# Side-chain replacements in an antibody Fv against a DUF4186 protein

The target is a bacterial DUF4186 domain-containing protein.

Target sequence: MDQLFAALAKSTFRGKFHLRAKDLHYLHTKGLPVMREHAADFVGKRLAGAVIANDGKQTPYAGHPVFVAQHATACCCRGCLQKWHGIAQGRLLSNEEQHYIVEVLMRWLNQELSRPSNQGRVRYE

Starting Fv, numbered sequentially along each chain: VH: QVQLQQSGPRLVRPSQTLSLTCAISGDSVSSGDVYWSWIRQSPSRGLEWLGRTYYGDSWYNDYAVSVKSRITVNPDTSRNQFTLQLNSVTPEDTALYYCARMPQPYYYDEDDEDYWGQGTLVTVSS VL: QSALTQPASVSGSPGQSITISCTGTSSDLGKGYLLSWYQQHPDKAPKVLLYEVSKRPSGVSSRFSGSKSGNTASLTISGLQAEDQADYHCSSYDDGDKQVFGGGTKLTVL

Predicted starting complex, target first:
Amino acid sequence: MDQLFAALAKSTFRGKFHLRAKDLHYLHTKGLPVMREHAADFVGKRLAGAVIANDGKQTPYAGHPVFVAQHATACCCRGCLQKWHGIAQGRLLSNEEQHYIVEVLMRWLNQELSRPSNQGRVRYE
Amino acid sequence: QVQLQQSGPRLVRPSQTLSLTCAISGDSVSSGDVYWSWIRQSPSRGLEWLGRTYYGDSWYNDYAVSVKSRITVNPDTSRNQFTLQLNSVTPEDTALYYCARMPQPYYYDEDDEDYWGQGTLVTVSS
Amino acid sequence: QSALTQPASVSGSPGQSITISCTGTSSDLGKGYLLSWYQQHPDKAPKVLLYEVSKRPSGVSSRFSGSKSGNTASLTISGLQAEDQADYHCSSYDDGDKQVFGGGTKLTVL
Repeated sequence: MDQLFAALAKSTFRGKFHLRAKDLHYLHTKGLPVMREHAADFVGKRLAGAVIANDGKQTPYAGHPVFVAQHATACCCRGCLQKWHGIAQGRLLSNEEQHYIVEVLMRWLNQELSRPSNQGRVRYE
Repeated sequence: QVQLQQSGPRLVRPSQTLSLTCAISGDSVSSGDVYWSWIRQSPSRGLEWLGRTYYGDSWYNDYAVSVKSRITVNPDTSRNQFTLQLNSVTPEDTALYYCARMPQPYYYDEDDEDYWGQGTLVTVSS
Repeated sequence: QSALTQPASVSGSPGQSITISCTGTSSDLGKGYLLSWYQQHPDKAPKVLLYEVSKRPSGVSSRFSGSKSGNTASLTISGLQAEDQADYHCSSYDDGDKQVFGGGTKLTVL
């Protein structure tokens, strides 16, 4: 996982994603345990299938902190999972693979909360 | 103070394309964290979500499975509006059509509200 | 055919309580924790009455309450008043985050 995050830090595209004020407010209001529940749900329902219509377009770019995390960590589609995480397309995600993806997302969310620029902005407004 | 004003034809012939426009005042169509939605209502089927467009780092769409092969929803940032195109209409597409600005449902809280257009009754007949 | 099933009509007298049910498949209620209720008066657009199953927007009376168990949600209106006469729609999000609606329930206050 440390090697993945080092590679993500070098990507200009992946490095541009950050939580915005509404994302941080929602995360603060609901808490990280709720984010984990939602992450597991999104992964199981939008990513796990063997054949996904519109692969590459199934994860929104806005509207939930986990969506932003998915794009930032290349967990947004099956093509990205294969390229960045070595998780093959064309088959169901195993429970272990789904758990791994959730942990990647949660690590990214925790890193975002720890950024100095976000610590002064964690107040709900 | 957000207002949605609908425009478009009220009568469309079978096999033609239904086109409606929703003009926005008091907000920008490119505002994040909201859905720009089309919903229709008929006596036989009630409310039916057709699709949405929304802005993140670019424009995204989601469409109801029932109309996915026939529908397009487009933003127009220069005119601050969004449109509905529904191709190959039949009399079953006769309905009261609404555009709506809906806060993203995950972020919905006690001080949020939806904004809906005035509705356009569209009849599809020969 | 609506994705969510509601009774076509219900009625009650002023002061009574009524309950409107909303039932769907597990797929159509895949995001059932986002289930909302809309109130719609004649010739008006729908207005959010409850969100996240049971939460009330600011200004909505505590006479309106909601619950959900499994694939069935309920809207309860206590202390019926004449102005409660309206159509009521449940709405949720499916497994793919697409919005779904119930067929609607006409409430008559007699």

All structures and binding outcomes here are predictions from modeled interfaces, not measurements.

1. Isoleucine in place of heavy-chain Tyr107 is predicted to weaken binding greatly. This CDR-H3 tyrosine lies against target Lys22, Asp23, Tyr26, Gly63, His64 and Pro65, and hydrogen-bonds to Asp23 and the His64 backbone. The variant cannot be placed reliably on the target, plausibly because isoleucine has neither a broad ring nor a hydroxyl. The starting design remains the running best.

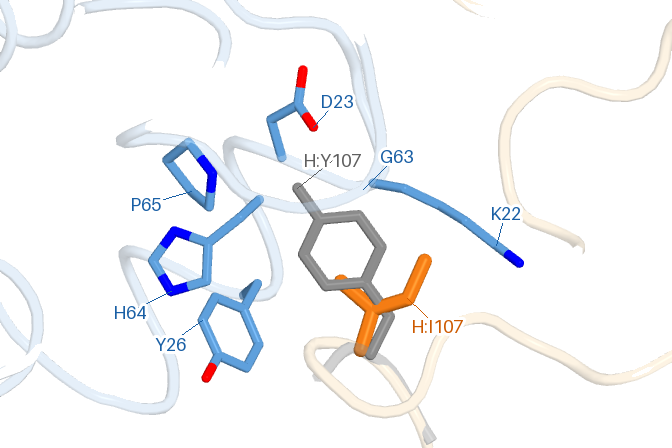
Isoleucine (orange) in place of heavy-chain Tyr107 (gray), overlaid on the earlier pose, with target residues including Asp23, Tyr26 and His64 in blue. Each close-up shows one of several predicted models, with close polar atoms joined by dashes; some don't hold up in repeat predictions, and the text doesn't count them.

2. Tyrosine in place of light-chain Lys31, with serine in place of light-chain Asp95, is strongly disfavored by the calculation. Lys31 in CDR-L1 rests on target Phe42, and Asp95 in CDR-L3 forms a salt bridge with target Lys45. Serine cannot pair charges, but the variant's pose is uncertain and either replacement could be responsible.

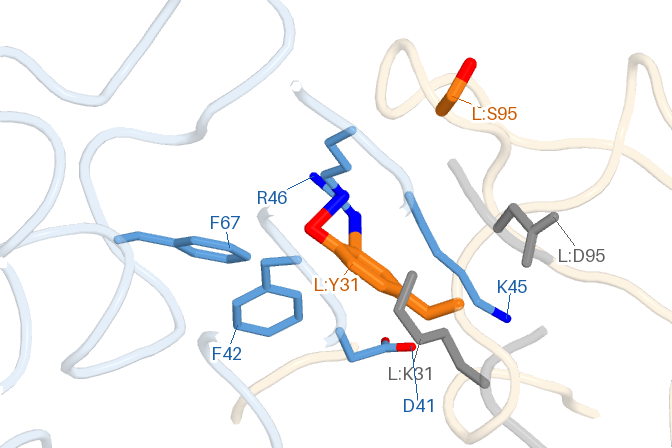
Tyrosine and serine in place of light-chain Lys31 and Asp95, with target Phe42, Lys45 and Arg46.

3. With phenylalanine in place of heavy-chain Tyr107, the Fv is predicted to bind much more weakly. No dependable pose emerges, although only the hydroxyl is removed. This suggests that ring packing is insufficient without the hydrogen bonding around target Asp23 and His64.

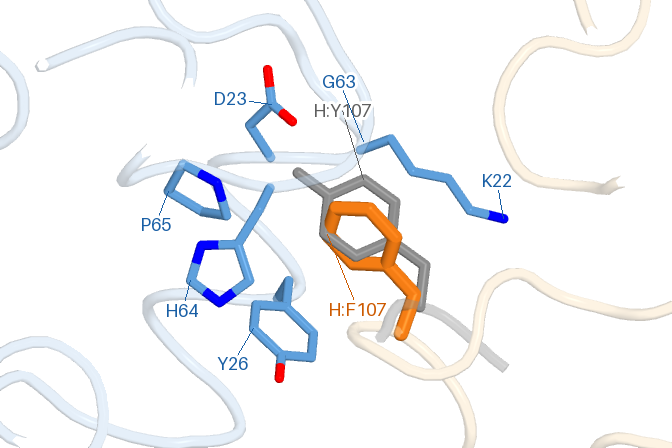
Phenylalanine in place of heavy-chain Tyr107, with target Asp23, Tyr26 and His64.

4. Asparagine in place of heavy-chain Tyr107, with arginine in place of light-chain Tyr33, is predicted to be harmful. Tyr33 in CDR-L1 only grazes target His38, Asp41 and Phe42. Asparagine can hydrogen-bond but is probably too short to reach the partners of Tyr107. The new contacts are uncertain, and the two effects cannot be separated.

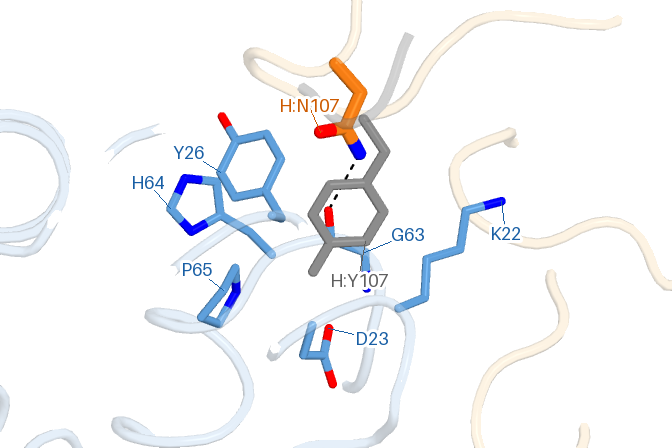
Asparagine in place of heavy-chain Tyr107, with target Asp23, Tyr26 and His64.

5. Aspartate in place of heavy-chain Gly56 and arginine in place of heavy-chain Gln104 are together predicted to weaken binding sharply. Gly56 in CDR-H2 brushes target Arg20 and Ala62, while Gln104 in CDR-H3 hydrogen-bonds to the target Gly63 backbone. Added bulk and charge may fit poorly beside this target loop, though there is no reliable model to confirm it.

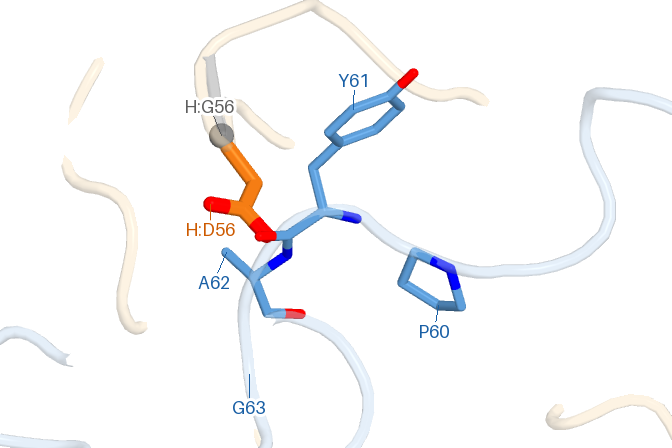
Aspartate in place of heavy-chain Gly56, overlaid on the earlier pose, with target Pro60 through Gly63.

6. Histidine in place of heavy-chain Tyr107 is heavily disfavored by the calculation. The pose is again unresolved. Histidine is both aromatic and polar, but its smaller ring probably cannot carry a hydrogen-bonding group as far toward target Asp23 and His64.

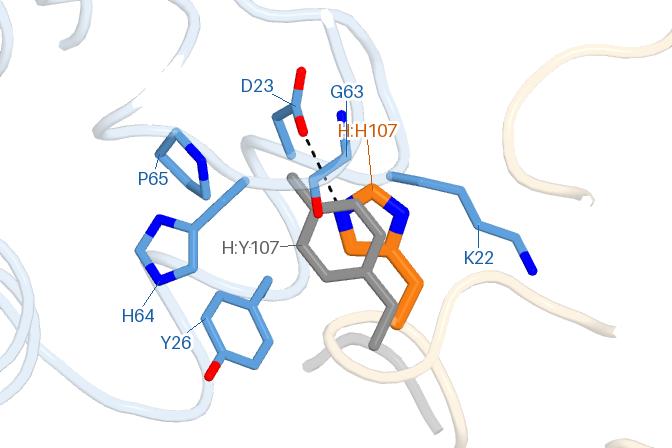
Histidine in place of heavy-chain Tyr107, with target Asp23, His64 and Pro65.

7. A variant with asparagine in place of heavy-chain Asp57 and tyrosine in place of heavy-chain Gln104 is predicted to bind more tightly. Position 57 in CDR-H2 loses its salt bridge to target Lys16 but stays against Phe17. Tyr104 gives up the hydrogen bond to target Gly63 and covers both Ala62 and Gly63. A flat ring may suit these small loop residues, though neither replacement is tested alone. Both pass into the new running best.

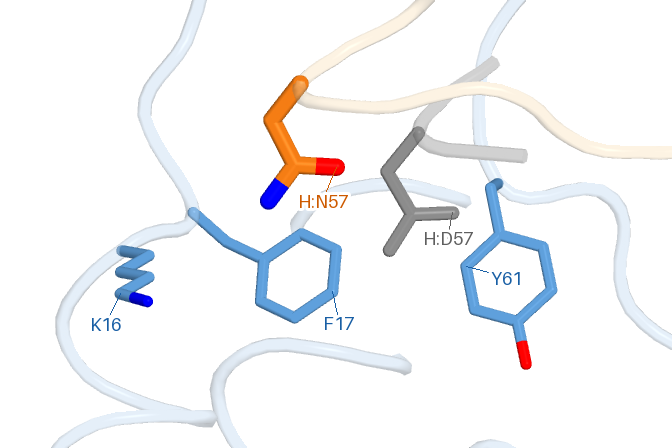
Asparagine in place of heavy-chain Asp57, with target Lys16, Phe17 and Tyr61.

8. Leucine in place of heavy-chain Arg52, with glutamine in place of light-chain Glu52, is predicted to be very harmful. Arg52 in CDR-H2 makes only glancing contact with target Pro60, and Glu52 in CDR-L2 has no consistent target partner. The variant has no trustworthy pose, and these sparse contacts do not explain the loss.

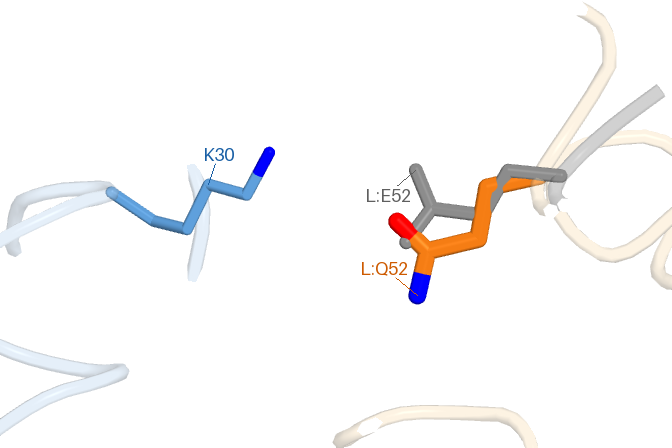
Glutamine in place of light-chain Glu52, with target Lys30.

9. Asparagine in place of light-chain Lys31 is predicted to strengthen binding greatly. In the running best the lysine lies against target Asp41, whereas asparagine only skims Asp41, Phe42 and Lys45. Lighter contact does not itself explain the gain, but removing a long, positive side chain near target Lys45 may ease repulsion. This variant becomes the running best.

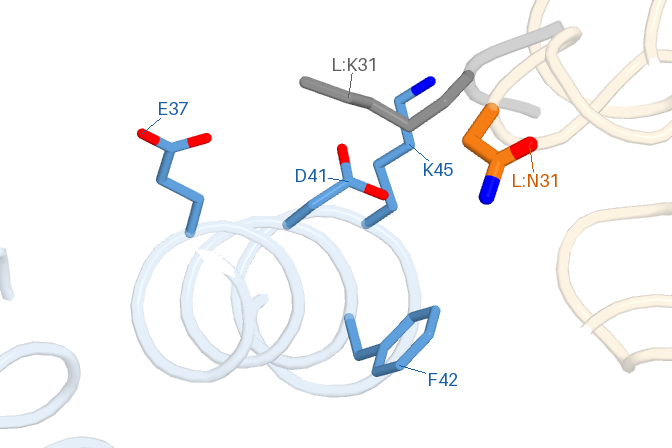
Asparagine in place of light-chain Lys31, with target Asp41, Phe42 and Lys45.

10. Arginine in place of light-chain Asp95 is predicted to be harmless, with no clear benefit. Asp95 now leans on target Lys45 and hydrogen-bonds through its own backbone to Arg46. Arginine loses the packing but keeps the backbone bond, which may be why the reversed charge is tolerated. The running best retains aspartate.

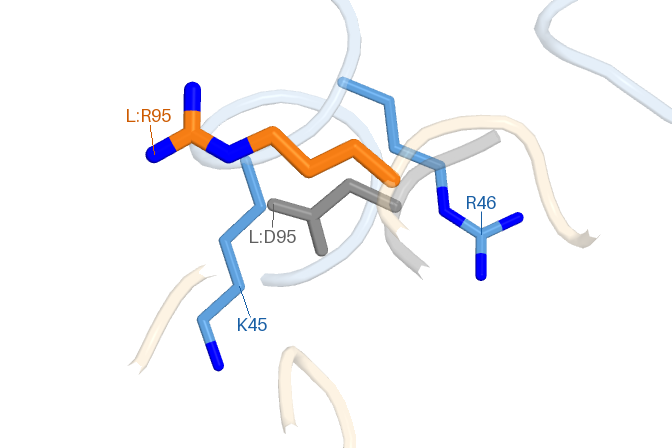
Arginine in place of light-chain Asp95, with target Lys45 and Arg46.

11. With arginine in place of heavy-chain Asn57 and serine in place of light-chain Asn31, the Fv is predicted to bind far more weakly. In the running best, Asn57 touches target Lys16 and Phe17 and hydrogen-bonds to the Lys16 backbone. Arginine might crowd this spot or repel the lysine. However, the pose is uncertain, and serine may also contribute by altering the faint contacts around target Phe42.

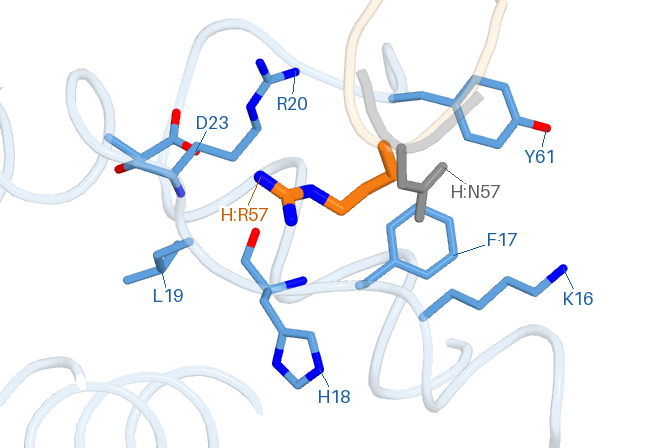
Arginine in place of heavy-chain Asn57, overlaid on the earlier pose, with target Lys16, Phe17 and Arg20.

12. Isoleucine in place of heavy-chain Tyr54, with phenylalanine in place of heavy-chain Tyr107, is strongly disfavored by the calculation. Tyr54 in CDR-H2 covers target Tyr61 and Ala62 and hydrogen-bonds to the Tyr61 backbone. No reliable complex emerges. Since Phe107 alone is very costly in variant 3, the result says little about position 54.

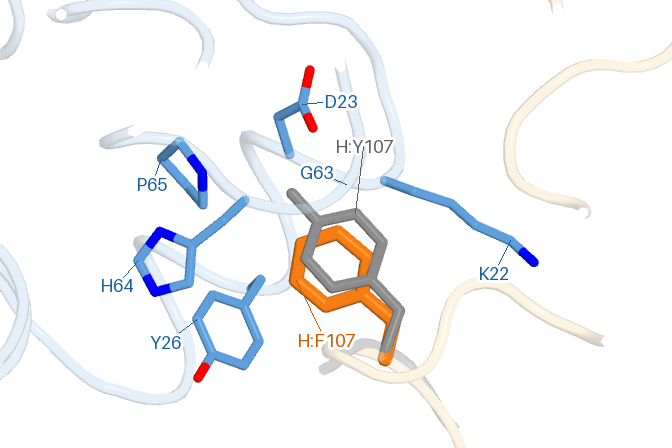
Phenylalanine in place of heavy-chain Tyr107, overlaid on the earlier pose, with target Asp23 and His64.

13. Leucine in place of heavy-chain Tyr104 and arginine in place of light-chain Lys98 are predicted to weaken binding. Leucine keeps contact with target Gly63 but loses Ala62. In CDR-L3, arginine brushes target Asn54 as well as Lys57, which the lysine already grazes. Reduced coverage of the target loop is a plausible cause, though it is not isolated.

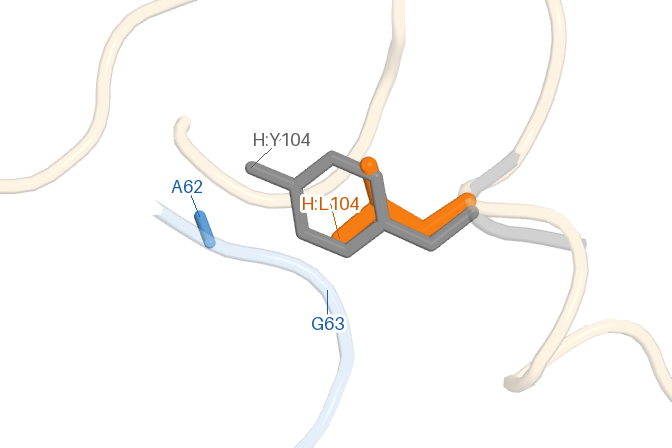
Leucine in place of heavy-chain Tyr104, with target Ala62 and Gly63.

14. Arginine in place of heavy-chain Tyr54, paired with phenylalanine in place of heavy-chain Tyr107, is predicted to be very harmful. The pair removes a ring from beside target Tyr61 and a hydroxyl from beside target Asp23, and the new contacts cannot be assigned. The missing hydroxyl could account for the result by itself.

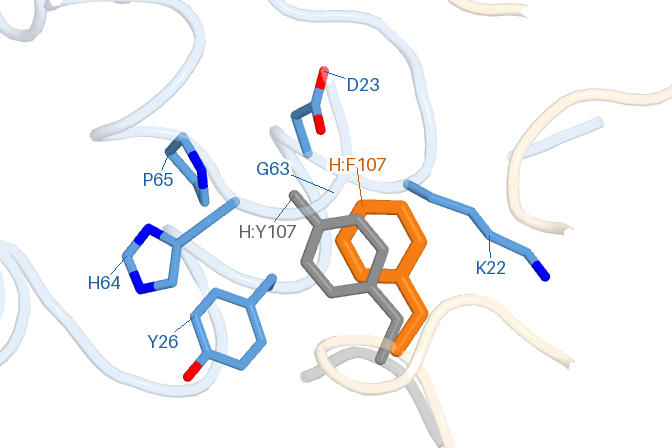
Phenylalanine in place of heavy-chain Tyr107, overlaid on the earlier pose, with target Asp23 and Tyr26.

15. Given phenylalanine in place of heavy-chain Tyr60 and isoleucine in place of heavy-chain Tyr107, the Fv is predicted to bind much more weakly. Phe60 in CDR-H2 preserves the contact with target Tyr61. Ile107 still touches target Lys22, Tyr26, Gly63 and His64, but loses Asp23, Pro65 and both hydrogen bonds, probably the main cost. Elsewhere, heavy-chain Asn57 and Lys68 lose their hydrogen bonds to the target, and heavy-chain Tyr106 trades packing against target Tyr26 for a hydrogen bond to Arg46. A new contact from heavy-chain Tyr55 to target Arg20 and a salt bridge from heavy-chain Asp112 to target Lys22 do not compensate.

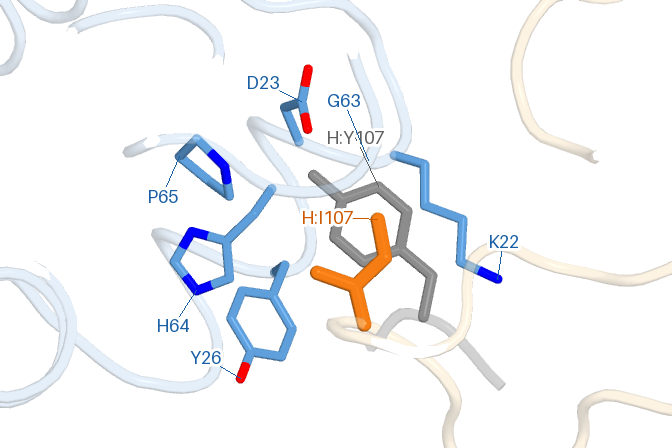
Isoleucine in place of heavy-chain Tyr107, with target Lys22, Asp23, Tyr26 and His64.

16. Methionine in place of heavy-chain Asn57, with glutamate in place of light-chain Asp95, is predicted to weaken binding severely. Methionine lacks the short amide that sits beside target Lys16, while glutamate lengthens the acidic side chain beside target Lys45. The tolerance for arginine at position 95 points tentatively to methionine, but the pose is uncertain and neither replacement is isolated.

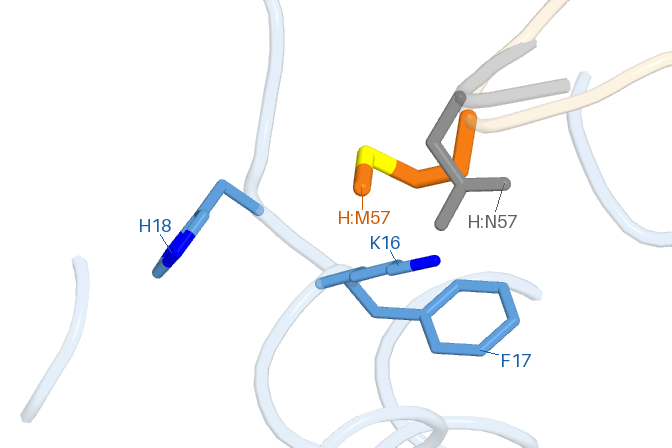
Methionine in place of heavy-chain Asn57, overlaid on the earlier pose, with target Lys16, Phe17 and His18.

17. Asparagine in place of heavy-chain Tyr60 and lysine in place of heavy-chain Tyr107 are heavily disfavored by the calculation. The rings lying against target Tyr61 and Tyr26 are both removed, and no dependable pose remains. Lysine could in principle pair with target Asp23, but its flexible chain is unlikely to reproduce tyrosine's packing.

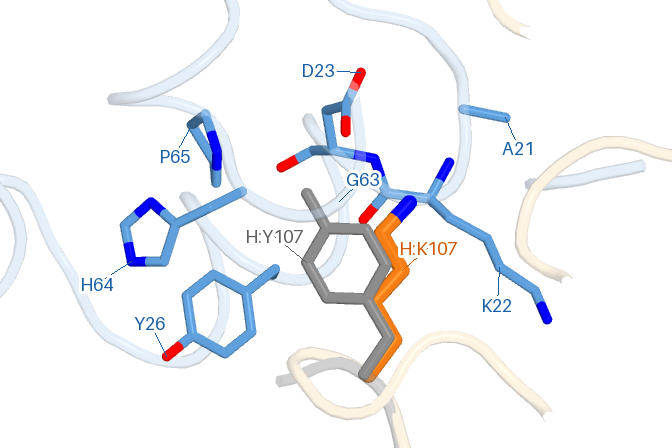
Lysine in place of heavy-chain Tyr107, overlaid on the earlier pose, with target Lys22, Asp23 and Tyr26.

The best design overall is variant 9, which carries asparagine in place of heavy-chain Asp57, tyrosine in place of heavy-chain Gln104 and asparagine in place of light-chain Lys31. Its interface is modeled with confidence, and it is predicted to bind far more tightly than the start.

Final sequence: VH: QVQLQQSGPRLVRPSQTLSLTCAISGDSVSSGDVYWSWIRQSPSRGLEWLGRTYYGNSWYNDYAVSVKSRITVNPDTSRNQFTLQLNSVTPEDTALYYCARMPYPYYYDEDDEDYWGQGTLVTVSS VL: QSALTQPASVSGSPGQSITISCTGTSSDLGNGYLLSWYQQHPDKAPKVLLYEVSKRPSGVSSRFSGSKSGNTASLTISGLQAEDQADYHCSSYDDGDKQVFGGGTKLTVL

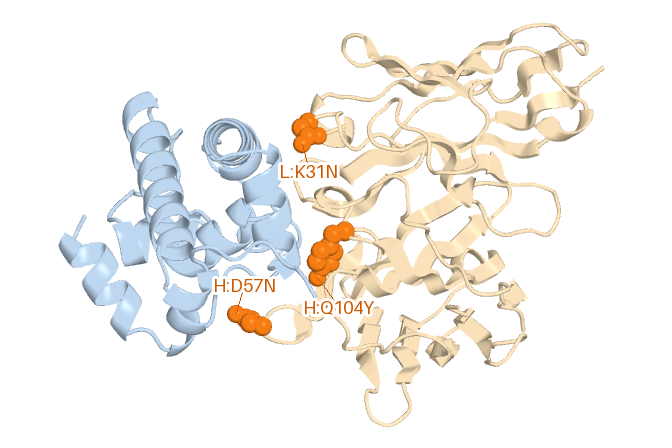
The final complex, with the target pale blue, the Fv pale orange and the side chains that differ from the start as orange spheres.

Against this target, the predictions favor tyrosine at heavy-chain position 107 above all, where it combines broad packing with hydrogen bonds to target Asp23 and the His64 backbone. Other aromatic side chains extend the modeled interface. Heavy-chain Tyr106 meets target Tyr26, Phe42, His64 and Phe67, while heavy-chain Tyr54, Tyr60 and Tyr104 cover the target loop from Tyr61 to Gly63. Tyr104 is favored jointly with a short, neutral amide at heavy-chain position 57, beside target Lys16 and Phe17.

Along the target helix bearing Lys45 and Arg46, the predictions favor asparagine over lysine at light-chain position 31. Light-chain Gly30 and Asp95 hydrogen-bond to this helix through their backbones, and position 95 tolerates arginine. Light-chain Asp97 supplies a salt bridge to target Arg46, though its importance is untested.

The predictions argue most clearly against removing the hydroxyl or shortening the reach of heavy-chain Tyr107. On the weaker evidence of paired replacements, they also discourage long side chains at heavy-chain position 57, leucine or arginine at heavy-chain position 104, aspartate at heavy-chain position 56, and neutralizing heavy-chain Arg52 together with light-chain Glu52.